# A minibinder for a Cyanobium response regulator

The target was a response regulator from an unclassified Cyanobium, possibly a single domain of it: MSGHQKHLSVAVVDDDPRIRELLALELADLGSTATVYASAEELLVDPQCPGFDLLLLDLVLPGIDGFKALQRLRAKGHQGQIVIISANWNLGRSQQLIAAGANDYIVKTSLLEQLPELLANLLPGLKPCPGQERALQSA

The starting design was a helical minibinder of 73 residues: MSLREKLRRIKKRFERFDEEEIIDFLVLIKLAQRAMNNPENREEFLKKYYKLLESMSEEEKKEFKKIFKEVFQ

This is the structural model for those sequences.
Amino acid sequence: MSGHQKHLSVAVVDDDPRIRELLALELADLGSTATVYASAEELLVDPQCPGFDLLLLDLVLPGIDGFKALQRLRAKGHQGQIVIISANWNLGRSQQLIAAGANDYIVKTSLLEQLPELLANLLPGLKPCPGQERALQSA
Amino acid sequence: MSLREKLRRIKKRFERFDEEEIIDFLVLIKLAQRAMNNPENREEFLKKYYKLLESMSEEEKKEFKKIFKEVFQ
Repeated sequence: MSGHQKHLSVAVVDDDPRIRELLALELADLGSTATVYASAEELLVDPQCPGFDLLLLDLVLPGIDGFKALQRLRAKGHQGQIVIISANWNLGRSQQLIAAGANDYIVKTSLLEQLPELLANLLPGLKPCPGQERALQSA
Repeated sequence: MSLREKLRRIKKRFERFDEEEIIDFLVLIKLAQRAMNNPENREEFLKKYYKLLESMSEEEKKEFKKIFKEVFQ
């Protein structure tokens, strides 16, 4: 009888290997599977891309940056959640990203602080974790 | 106090470091958390910890150790 477990397929796009490592470790500890990409181009050509429940997308990338990647994903009809990761907090920029179709915006230095709650809040309608099929019931 | 709440409280200390250093600290903090939860992860944490310290000035080491202690005391 385990606690809550919600398995999500998550893509992480960041050219910084440390961010990819950080997110892969944290996502694994939260019960999800991370697929990591060093560029938006790699994500966009991957046939798995439409199947991810969540994309964590760095704003500043070499080549196709995160804003352009967001626009391309939404223009192609991507239905999953897209969360932008950025080096700095900027209210106006976060509003622009949300208007362009991002579901949320996180500052990189807050990833450990915010990711657990983000996952719990953004995807409550996805398949719920299998319930505690047998609470050790009363007793 | 949860790890999230501790990280929020020390966030101002991170403002004294550049983003690259903060990212390195976050990776190390995550590895430390995993080492506390499972002793089999301790060696990976220690290797990364000492490698990071080698790249720091003495002033940076002192401040980083304070941050780390506040998170995991």

The site on the target combined a hydrophobic patch (Ile19, Leu22, Leu25, Leu112) with Arg18, the polar Thr109 and Ser110, and the acidic Glu21, Glu26, Asp29 and Glu113. The binder's second helix lay across the patch, and its first passed Glu113. All structures and binding outcomes here came from computational prediction, not measurement.

Each variant was made from the working design, the best so far, and compared with it. Below, mutated residues belong to the binder and their contact partners to the target.

## 1. Positions 24, 26 and 34

Asp24, salt-bridged to Arg18, became Leu; Leu26, against Thr109 and Leu112, became Ile; and Arg34, paired with Asp29, became Tyr. The variant was predicted to be a far poorer binder and was dropped.

Tyr34 hydrogen-bonded to the Leu25 backbone, but Leu24 only grazed Arg18 and Ile26 lost Thr109. The binder's Lys11 also lost its polar contacts, so the damage was probably distributed.

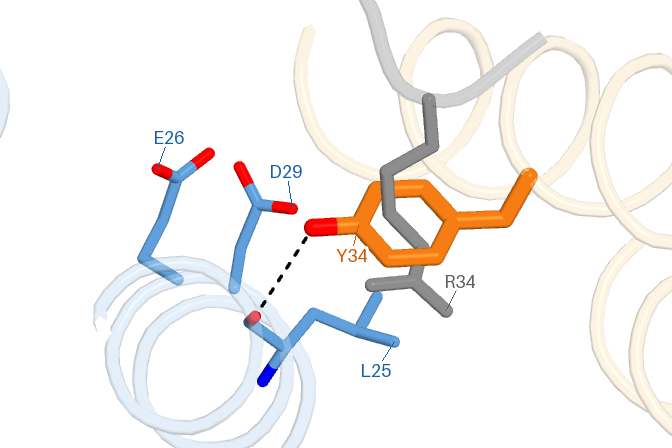
Arg34 to Tyr beside Leu25, Glu26 and Asp29, with the old side chain gray, the new one orange and target residues blue. The close-ups each come from a single predicted structure, whose polar contacts are dashed; the description keeps to bonds found in a majority of the models.

## 2. Positions 7 and 20

Leu7, resting on Leu112, became Val. Glu20, paired with Arg18 but close to the like-charged Asp16, also became Val. In the model, this looked like an improvement, and it became the working design.

Val7 touched Leu112 and Glu113, while Val20 made no lasting contact. The binder's Glu21 took over the Arg18 salt bridge, and its Leu26 and Val27 reached Leu22, suggesting better seating on the hydrophobic patch.

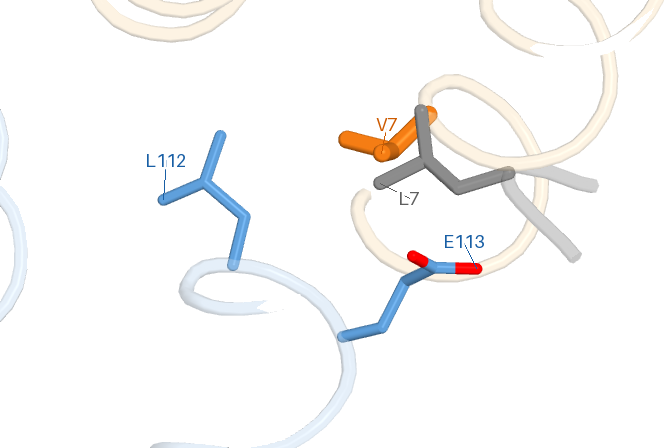
Leu7 to Val beside the target's Leu112 and Glu113.

## 3. Positions 11, 21 and 33

Lys11, bonded to Thr109, Ser110 and Glu113, became Gln. Glu21, paired with Arg18, became Thr, and Gln33, without a stable partner, became Tyr. These mutations were predicted to make a tighter binder and were kept.

Thr21 hydrogen-bonded to Arg18, Gln11 scarcely reached Thr109, and Tyr33 found no partner. New contacts from the binder's Leu3 and Arg4 may have offset the lost salt bridges.

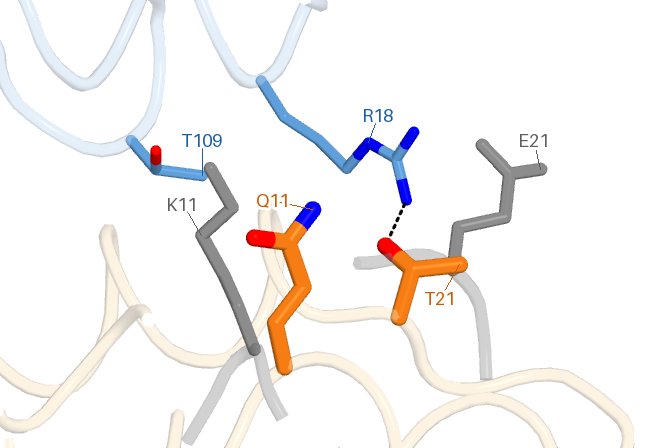
Lys11 to Gln and Glu21 to Thr near the target's Thr109 and Arg18, with the old binder superposed on the new pose.

## 4. Positions 11 and 27

Gln11, grazing Thr109, became Arg, and Val27, against Arg18 and Glu21, became Leu. The predicted grip loosened, and the variant was set aside.

Arg11 bonded to Thr109 and Glu113, and Leu27 extended to Leu22. Both looked favorable locally, but the binder's Arg4 and Val7 lost some contacts, perhaps cancelling the gain.

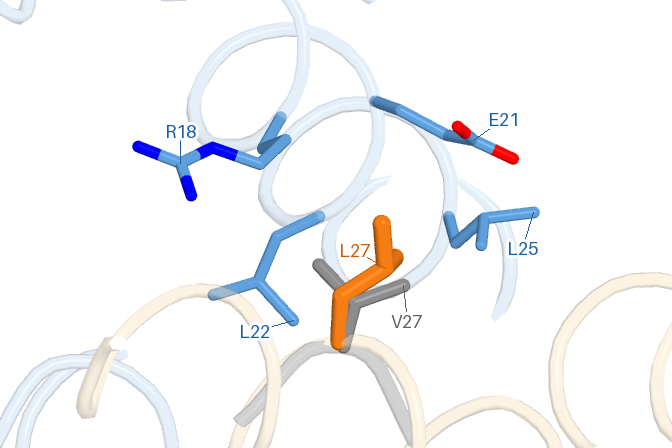
Val27 to Leu among the target's Arg18, Glu21, Leu22 and Leu25.

## 5. Positions 19, 20 and 24

Glu19 and Val20, neither steadily engaged, became Pro and Asp, and Asp24, paired with Arg18, became Ser. The combination reduced predicted binding and was not kept.

Pro19 brushed Ala87, Asn88 and Thr109. Asp20 salt-bridged Arg18, though near Asp16, and Ser24 added a hydrogen bond to Arg18. The cost may have lain in the first helix, where Leu3 and Arg4 lost contacts.

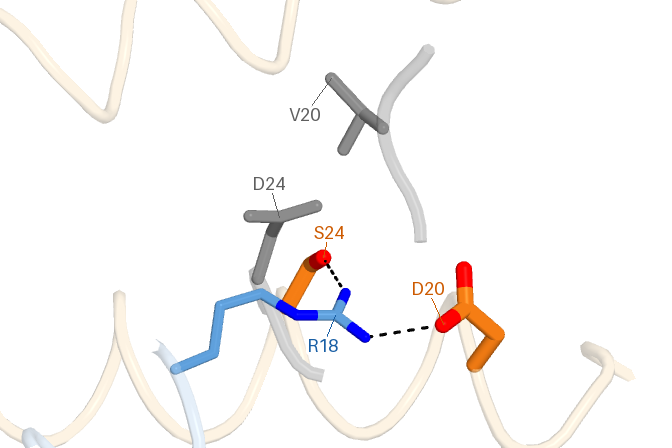
Asp24 to Ser and Val20 to Asp around the target's Arg18.

## 6. Positions 7, 22 and 70

Val7 and Ile22, both against Thr109, became Leu and Gln, and Glu70, outside the interface, became Leu. A poorer binder was predicted, so the working design stood.

Leu7 moved to Leu112, Gln22 stayed on Thr109, and Leu70 touched nothing on the target. A polar amide may have suited the threonine's methyl group less well than isoleucine did, and Leu3 and Arg4 of the binder again lost contacts.

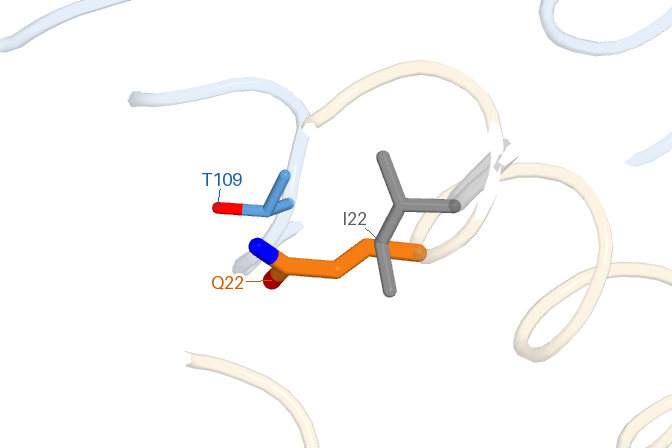
Ile22 to Gln beside the target's Thr109.

## 7. Positions 11, 20 and 24

Gln11, at the edge of Thr109, became Arg; the unengaged Val20 became Asp; and Asp24, paired with Arg18, became Ser. Computationally, this looked like a step forward, and it was adopted.

The pose shifted. Arg11 bound the Thr109 backbone and Glu113, Asp20 and Ser24 held Arg18, and the binder's Arg4 reached Pro116. Each mutation had appeared in a less successful variant, so the benefit seemed to depend on the combination, perhaps by anchoring both helices at once.

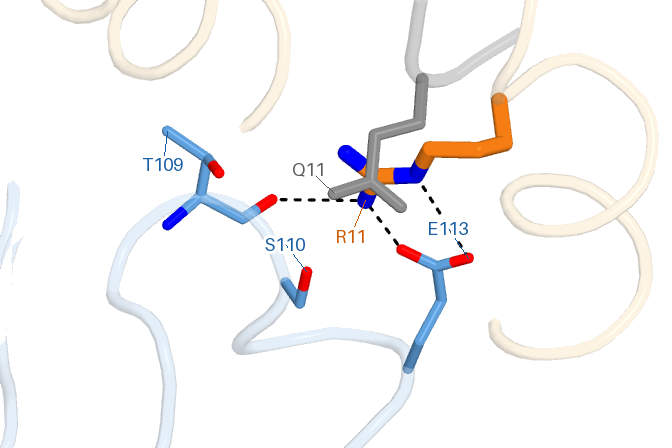
Gln11 to Arg near the target's Thr109, Ser110 and Glu113, with the old binder superposed on the new pose.

## 8. Positions 17, 19 and 60

Phe17 to Asn and Glu60 to Asp changed residues with no steady target contact, while Glu19, against Ala87 and Thr109, became Pro. The variant was predicted to be a much looser binder and was discarded.

Pro19 touched the target lightly, and Asn17 and Asp60 stayed unengaged. The contacts did not explain so large a decline; loop residue Phe17 may have supported the binder's own fold.

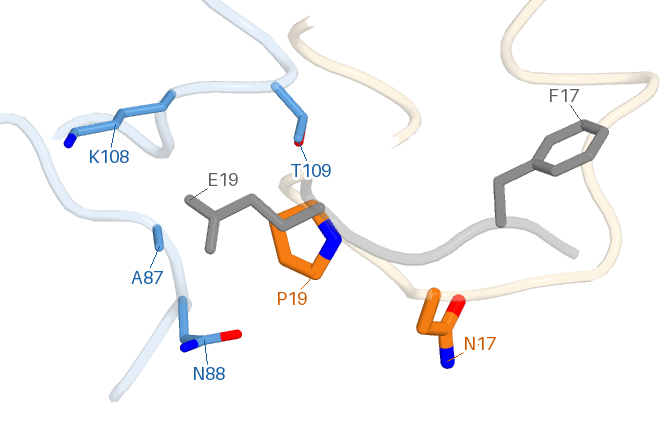
Glu19 to Pro and Phe17 to Asn, with the target's Ala87, Asn88, Lys108 and Thr109.

## 9. Positions 3, 23 and 30

The unengaged Leu3 became Val. Ile23, against Arg18, Ile19 and Lys108, became Lys. Lys30, which crossed Leu22 and Leu25 to pair with Glu26 and Asp29, became Arg. The modelled grip loosened greatly, and the variant was dropped.

No reliable pose emerged. Lys23 was the likeliest cause, since it would bring positive charge into a greasy spot between two basic target residues.

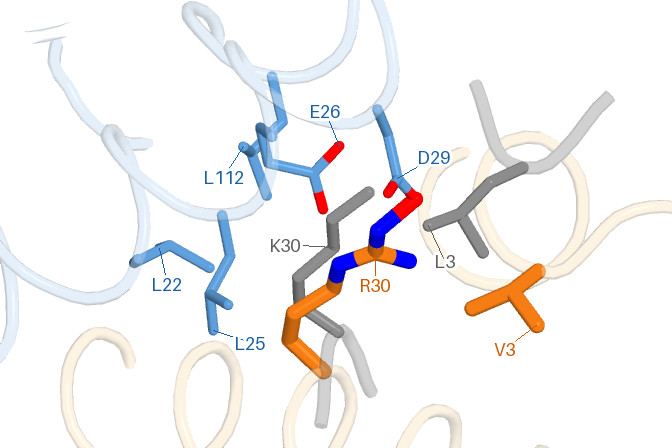
Lys30 to Arg and Leu3 to Val, with the target's Leu22, Leu25, Glu26, Asp29 and Leu112.

## 10. Positions 11, 30 and 34

Arg11, bound to Thr109 and Glu113, became Lys; Lys30, paired with Glu26 and Asp29, became Arg; and Arg34, also paired with Asp29, became Asp. Predicted binding fell sharply, and none was retained.

Lys11 and Arg30 preserved the salt bridges, although Lys11 exchanged Thr109 for Ser110. Asp34 faced Asp29, making repulsion the most plausible explanation.

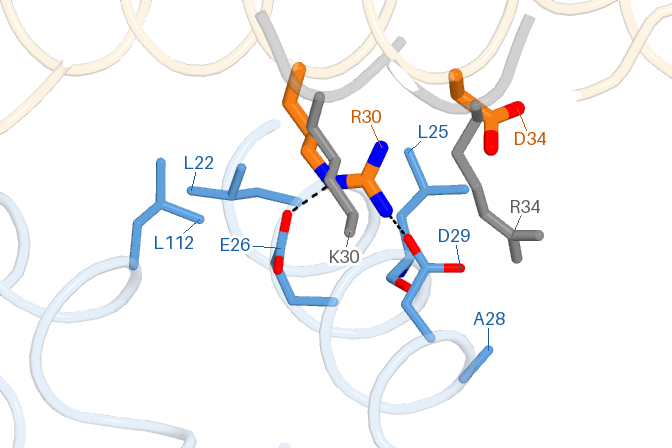
Lys30 to Arg and Arg34 to Asp near the target's Leu22, Leu25, Glu26 and Asp29.

## 11. Positions 11 and 33

Arg11, bound to Thr109 and Glu113, became Glu, and Tyr33, skimming Asp29, became Leu. The prediction was a far poorer binder, leaving the working design in place.

Leu33 had no partner, Glu11 sat near Glu113, and the binder's Leu26 lost Thr109 and Leu112. Turning attraction into repulsion probably pushed this side of the interface apart.

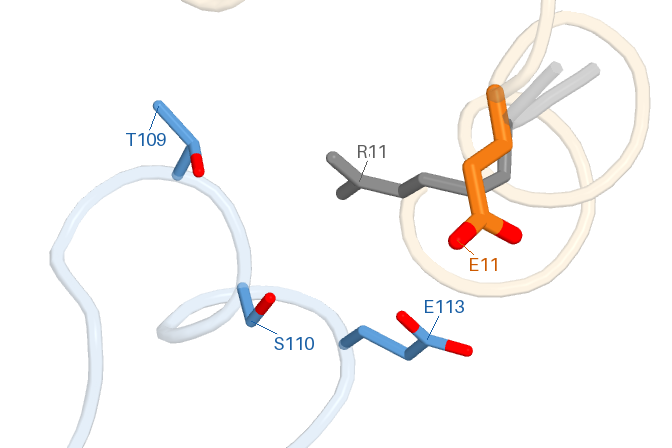
Arg11 to Glu near the target's Thr109, Ser110 and Glu113.

## 12. Positions 4, 19 and 27

Arg4, against Glu113 and Pro116, became Ala; Glu19, against Ala87 and Thr109, became Pro; and Val27, against Arg18, became Leu. In the model, this looked like a gain, and all three were carried forward.

Ala4 kept both partners, Pro19 made only light contacts, and Leu27 added Glu21 and Leu22. Fuller packing and a proline suited to a helix's start may have helped. Since both had appeared in poorer variants, context evidently mattered.

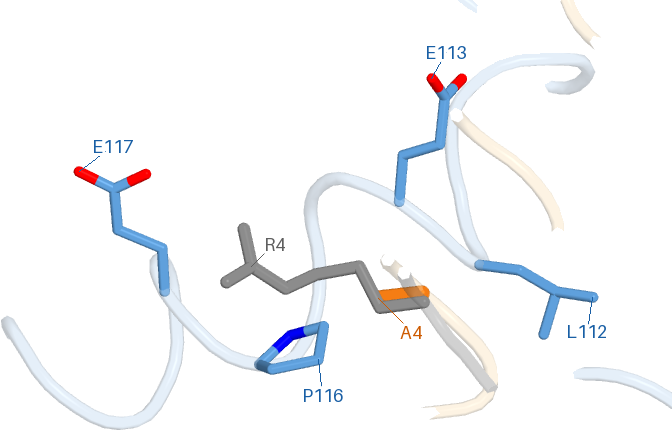
Arg4 to Ala near the target's Leu112, Glu113, Pro116 and Glu117.

## 13. Positions 14, 34 and 45

The unengaged Phe14 became Leu; Arg34, bonded to the Leu25 backbone and Asp29, became Gly; and Phe45, against Leu25, became Asn. The variant was predicted to be neither appreciably tighter nor looser and was not adopted.

Leu14 and Gly34 made no lasting contact, and Asn45 hardly reached Leu25, but the binder's Leu31 now packed there, perhaps compensating. The Arg34 salt bridge thus appeared dispensable.

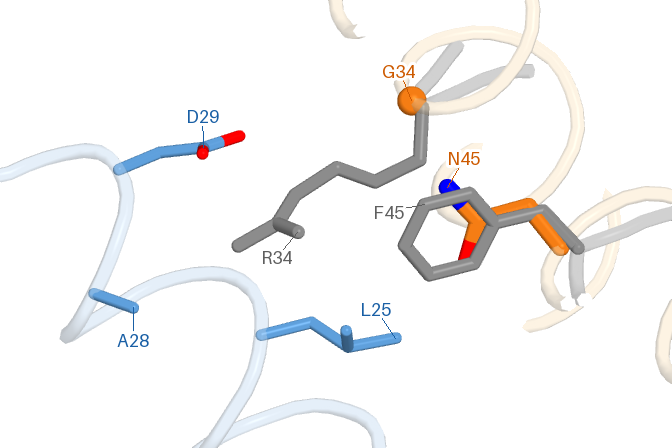
Arg34 to Gly and Phe45 to Asn near the target's Leu25, Ala28 and Asp29.

## 14. Positions 11, 27 and 34

Arg11, bound to Thr109 and Glu113, became His; Leu27, against Arg18, Glu21 and Leu22, became Asp; and Arg34, bound to Leu25 and Asp29, became Met. The computed grip weakened severely, and the variant was discarded.

The binder could not be placed with confidence. Asp27 would bury an acid beside Leu22 and Glu21, and the largely neutral His11 probably could not replace arginine's salt bridge.

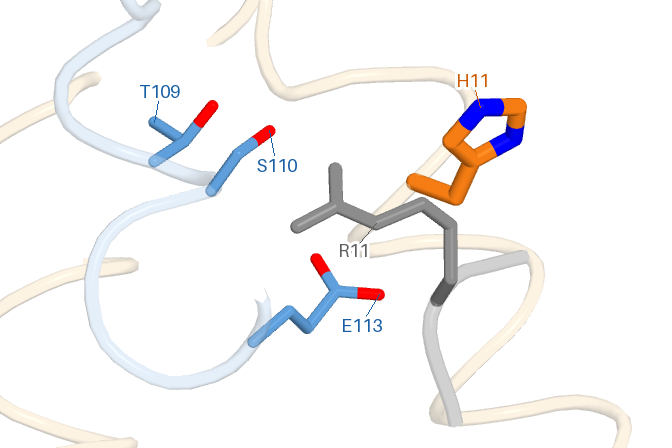
Arg11 to His near the target's Thr109, Ser110 and Glu113, with the variant superposed on the earlier design's pose.

## 15. Positions 11, 26 and 31

Arg11, bound to Thr109 and Glu113, became Gln; Leu26, against Thr109 and Leu112, became Arg; and Leu31, grazing Glu21 and Leu25, became Ile. Together they greatly reduced predicted binding and were dropped.

Gln11 disengaged, and Ile31 changed little. Arg26 paired with Glu26 and Glu113 but lost Thr109. Because Gln11 had been tolerated earlier, charge at the hydrophobic position 26 was the stronger suspect.

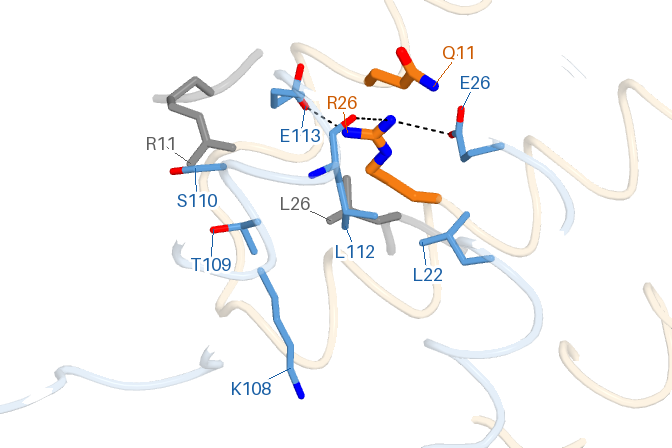
Leu26 to Arg and Arg11 to Gln near the target's Glu26, Thr109, Leu112 and Glu113.

## 16. Positions 26, 27 and 34

Leu26, against Thr109 and Leu112, became Ile; Leu27, against Arg18, Glu21 and Leu22, became Pro; and Arg34, bound to Leu25 and Asp29, became Thr. A far poorer binder was predicted, and the working design remained.

The model found no dependable arrangement. Proline lacks a backbone amide hydrogen, and in mid-helix it probably distorted the main binding surface.

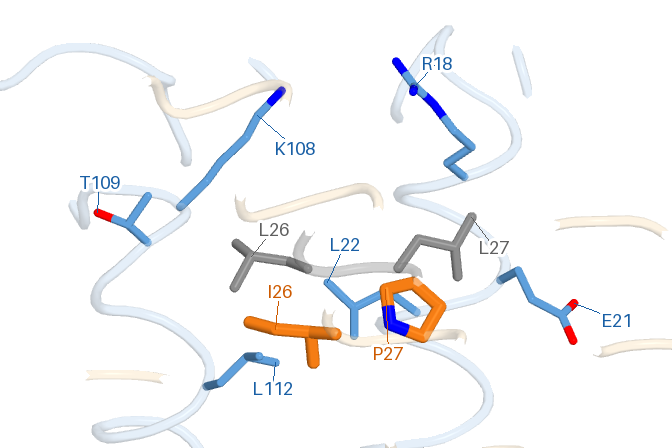
Leu26 to Ile and Leu27 to Pro near the target's Arg18, Glu21, Leu22, Thr109 and Leu112.

## 17. Positions 8, 22 and 31

Arg8, against Glu113, became Tyr; Ile22, against Thr109, became Glu; and Leu31, brushing Glu21 and Leu25, became Val. Computationally, this looked like a large step backward, and it was not kept.

Tyr8 and Glu22 retained their partners, and Val31 only skimmed Leu25. The binder's Ala4 and Val7 lost Glu113, and its Ile23 lost Arg18. Partly burying Glu22 and removing positive charge near Glu113 may both have contributed.

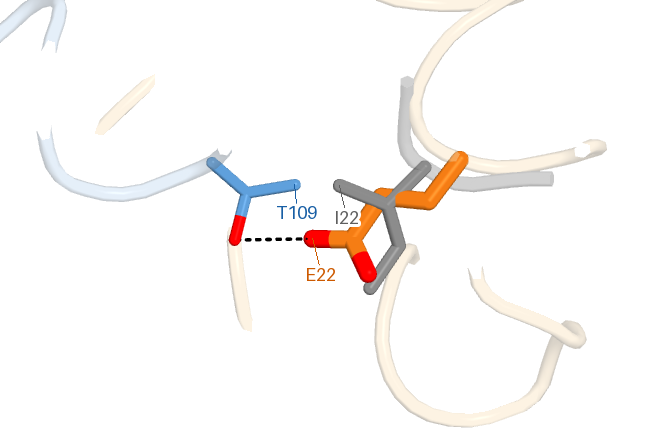
Ile22 to Glu beside the target's Thr109.

## What the target wanted

The best design was variant 12, which also carried the mutations of variants 2, 3 and 7, except where later replaced. Its interface was modelled with confidence, and it was predicted to bind far better than the start.

Its sequence was: MSLAEKVRRIRKRFERFDPDTIISFLLLIKLAYRAMNNPENREEFLKKYYKLLESMSEEEKKEFKKIFKEVFQ

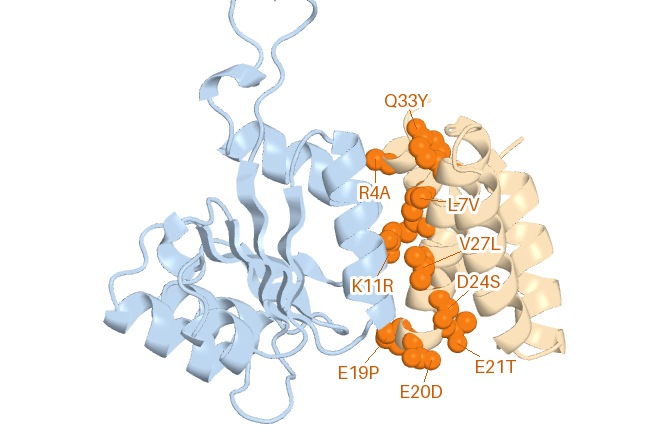
The final complex, with the target pale blue, the binder pale orange and side chains differing from the start as orange spheres.

The predictions favored a hydrophobic center on the binder's second helix: Ile22 on Thr109, Ile23 by Ile19, Leu26 on Thr109 and Leu112, and Leu27 on Leu22. Around it they favored complementary polar groups, with Arg11 for Glu113 and the Thr109 backbone, Asp20 and Ser24 for Arg18, Lys30 for Glu26 and Asp29, and Lys48 for Glu21. Small side chains sufficed at positions 4 and 7, and position 34 tolerated losing its salt bridge.

They disfavored charge at binder positions 22, 23, 26 and 27, acids at 11 or 34 facing the target's own, and proline within the second helix, though it was accepted at the start. No mutation was tested alone, and several fared differently with different companions, so these preferences applied most securely in combination.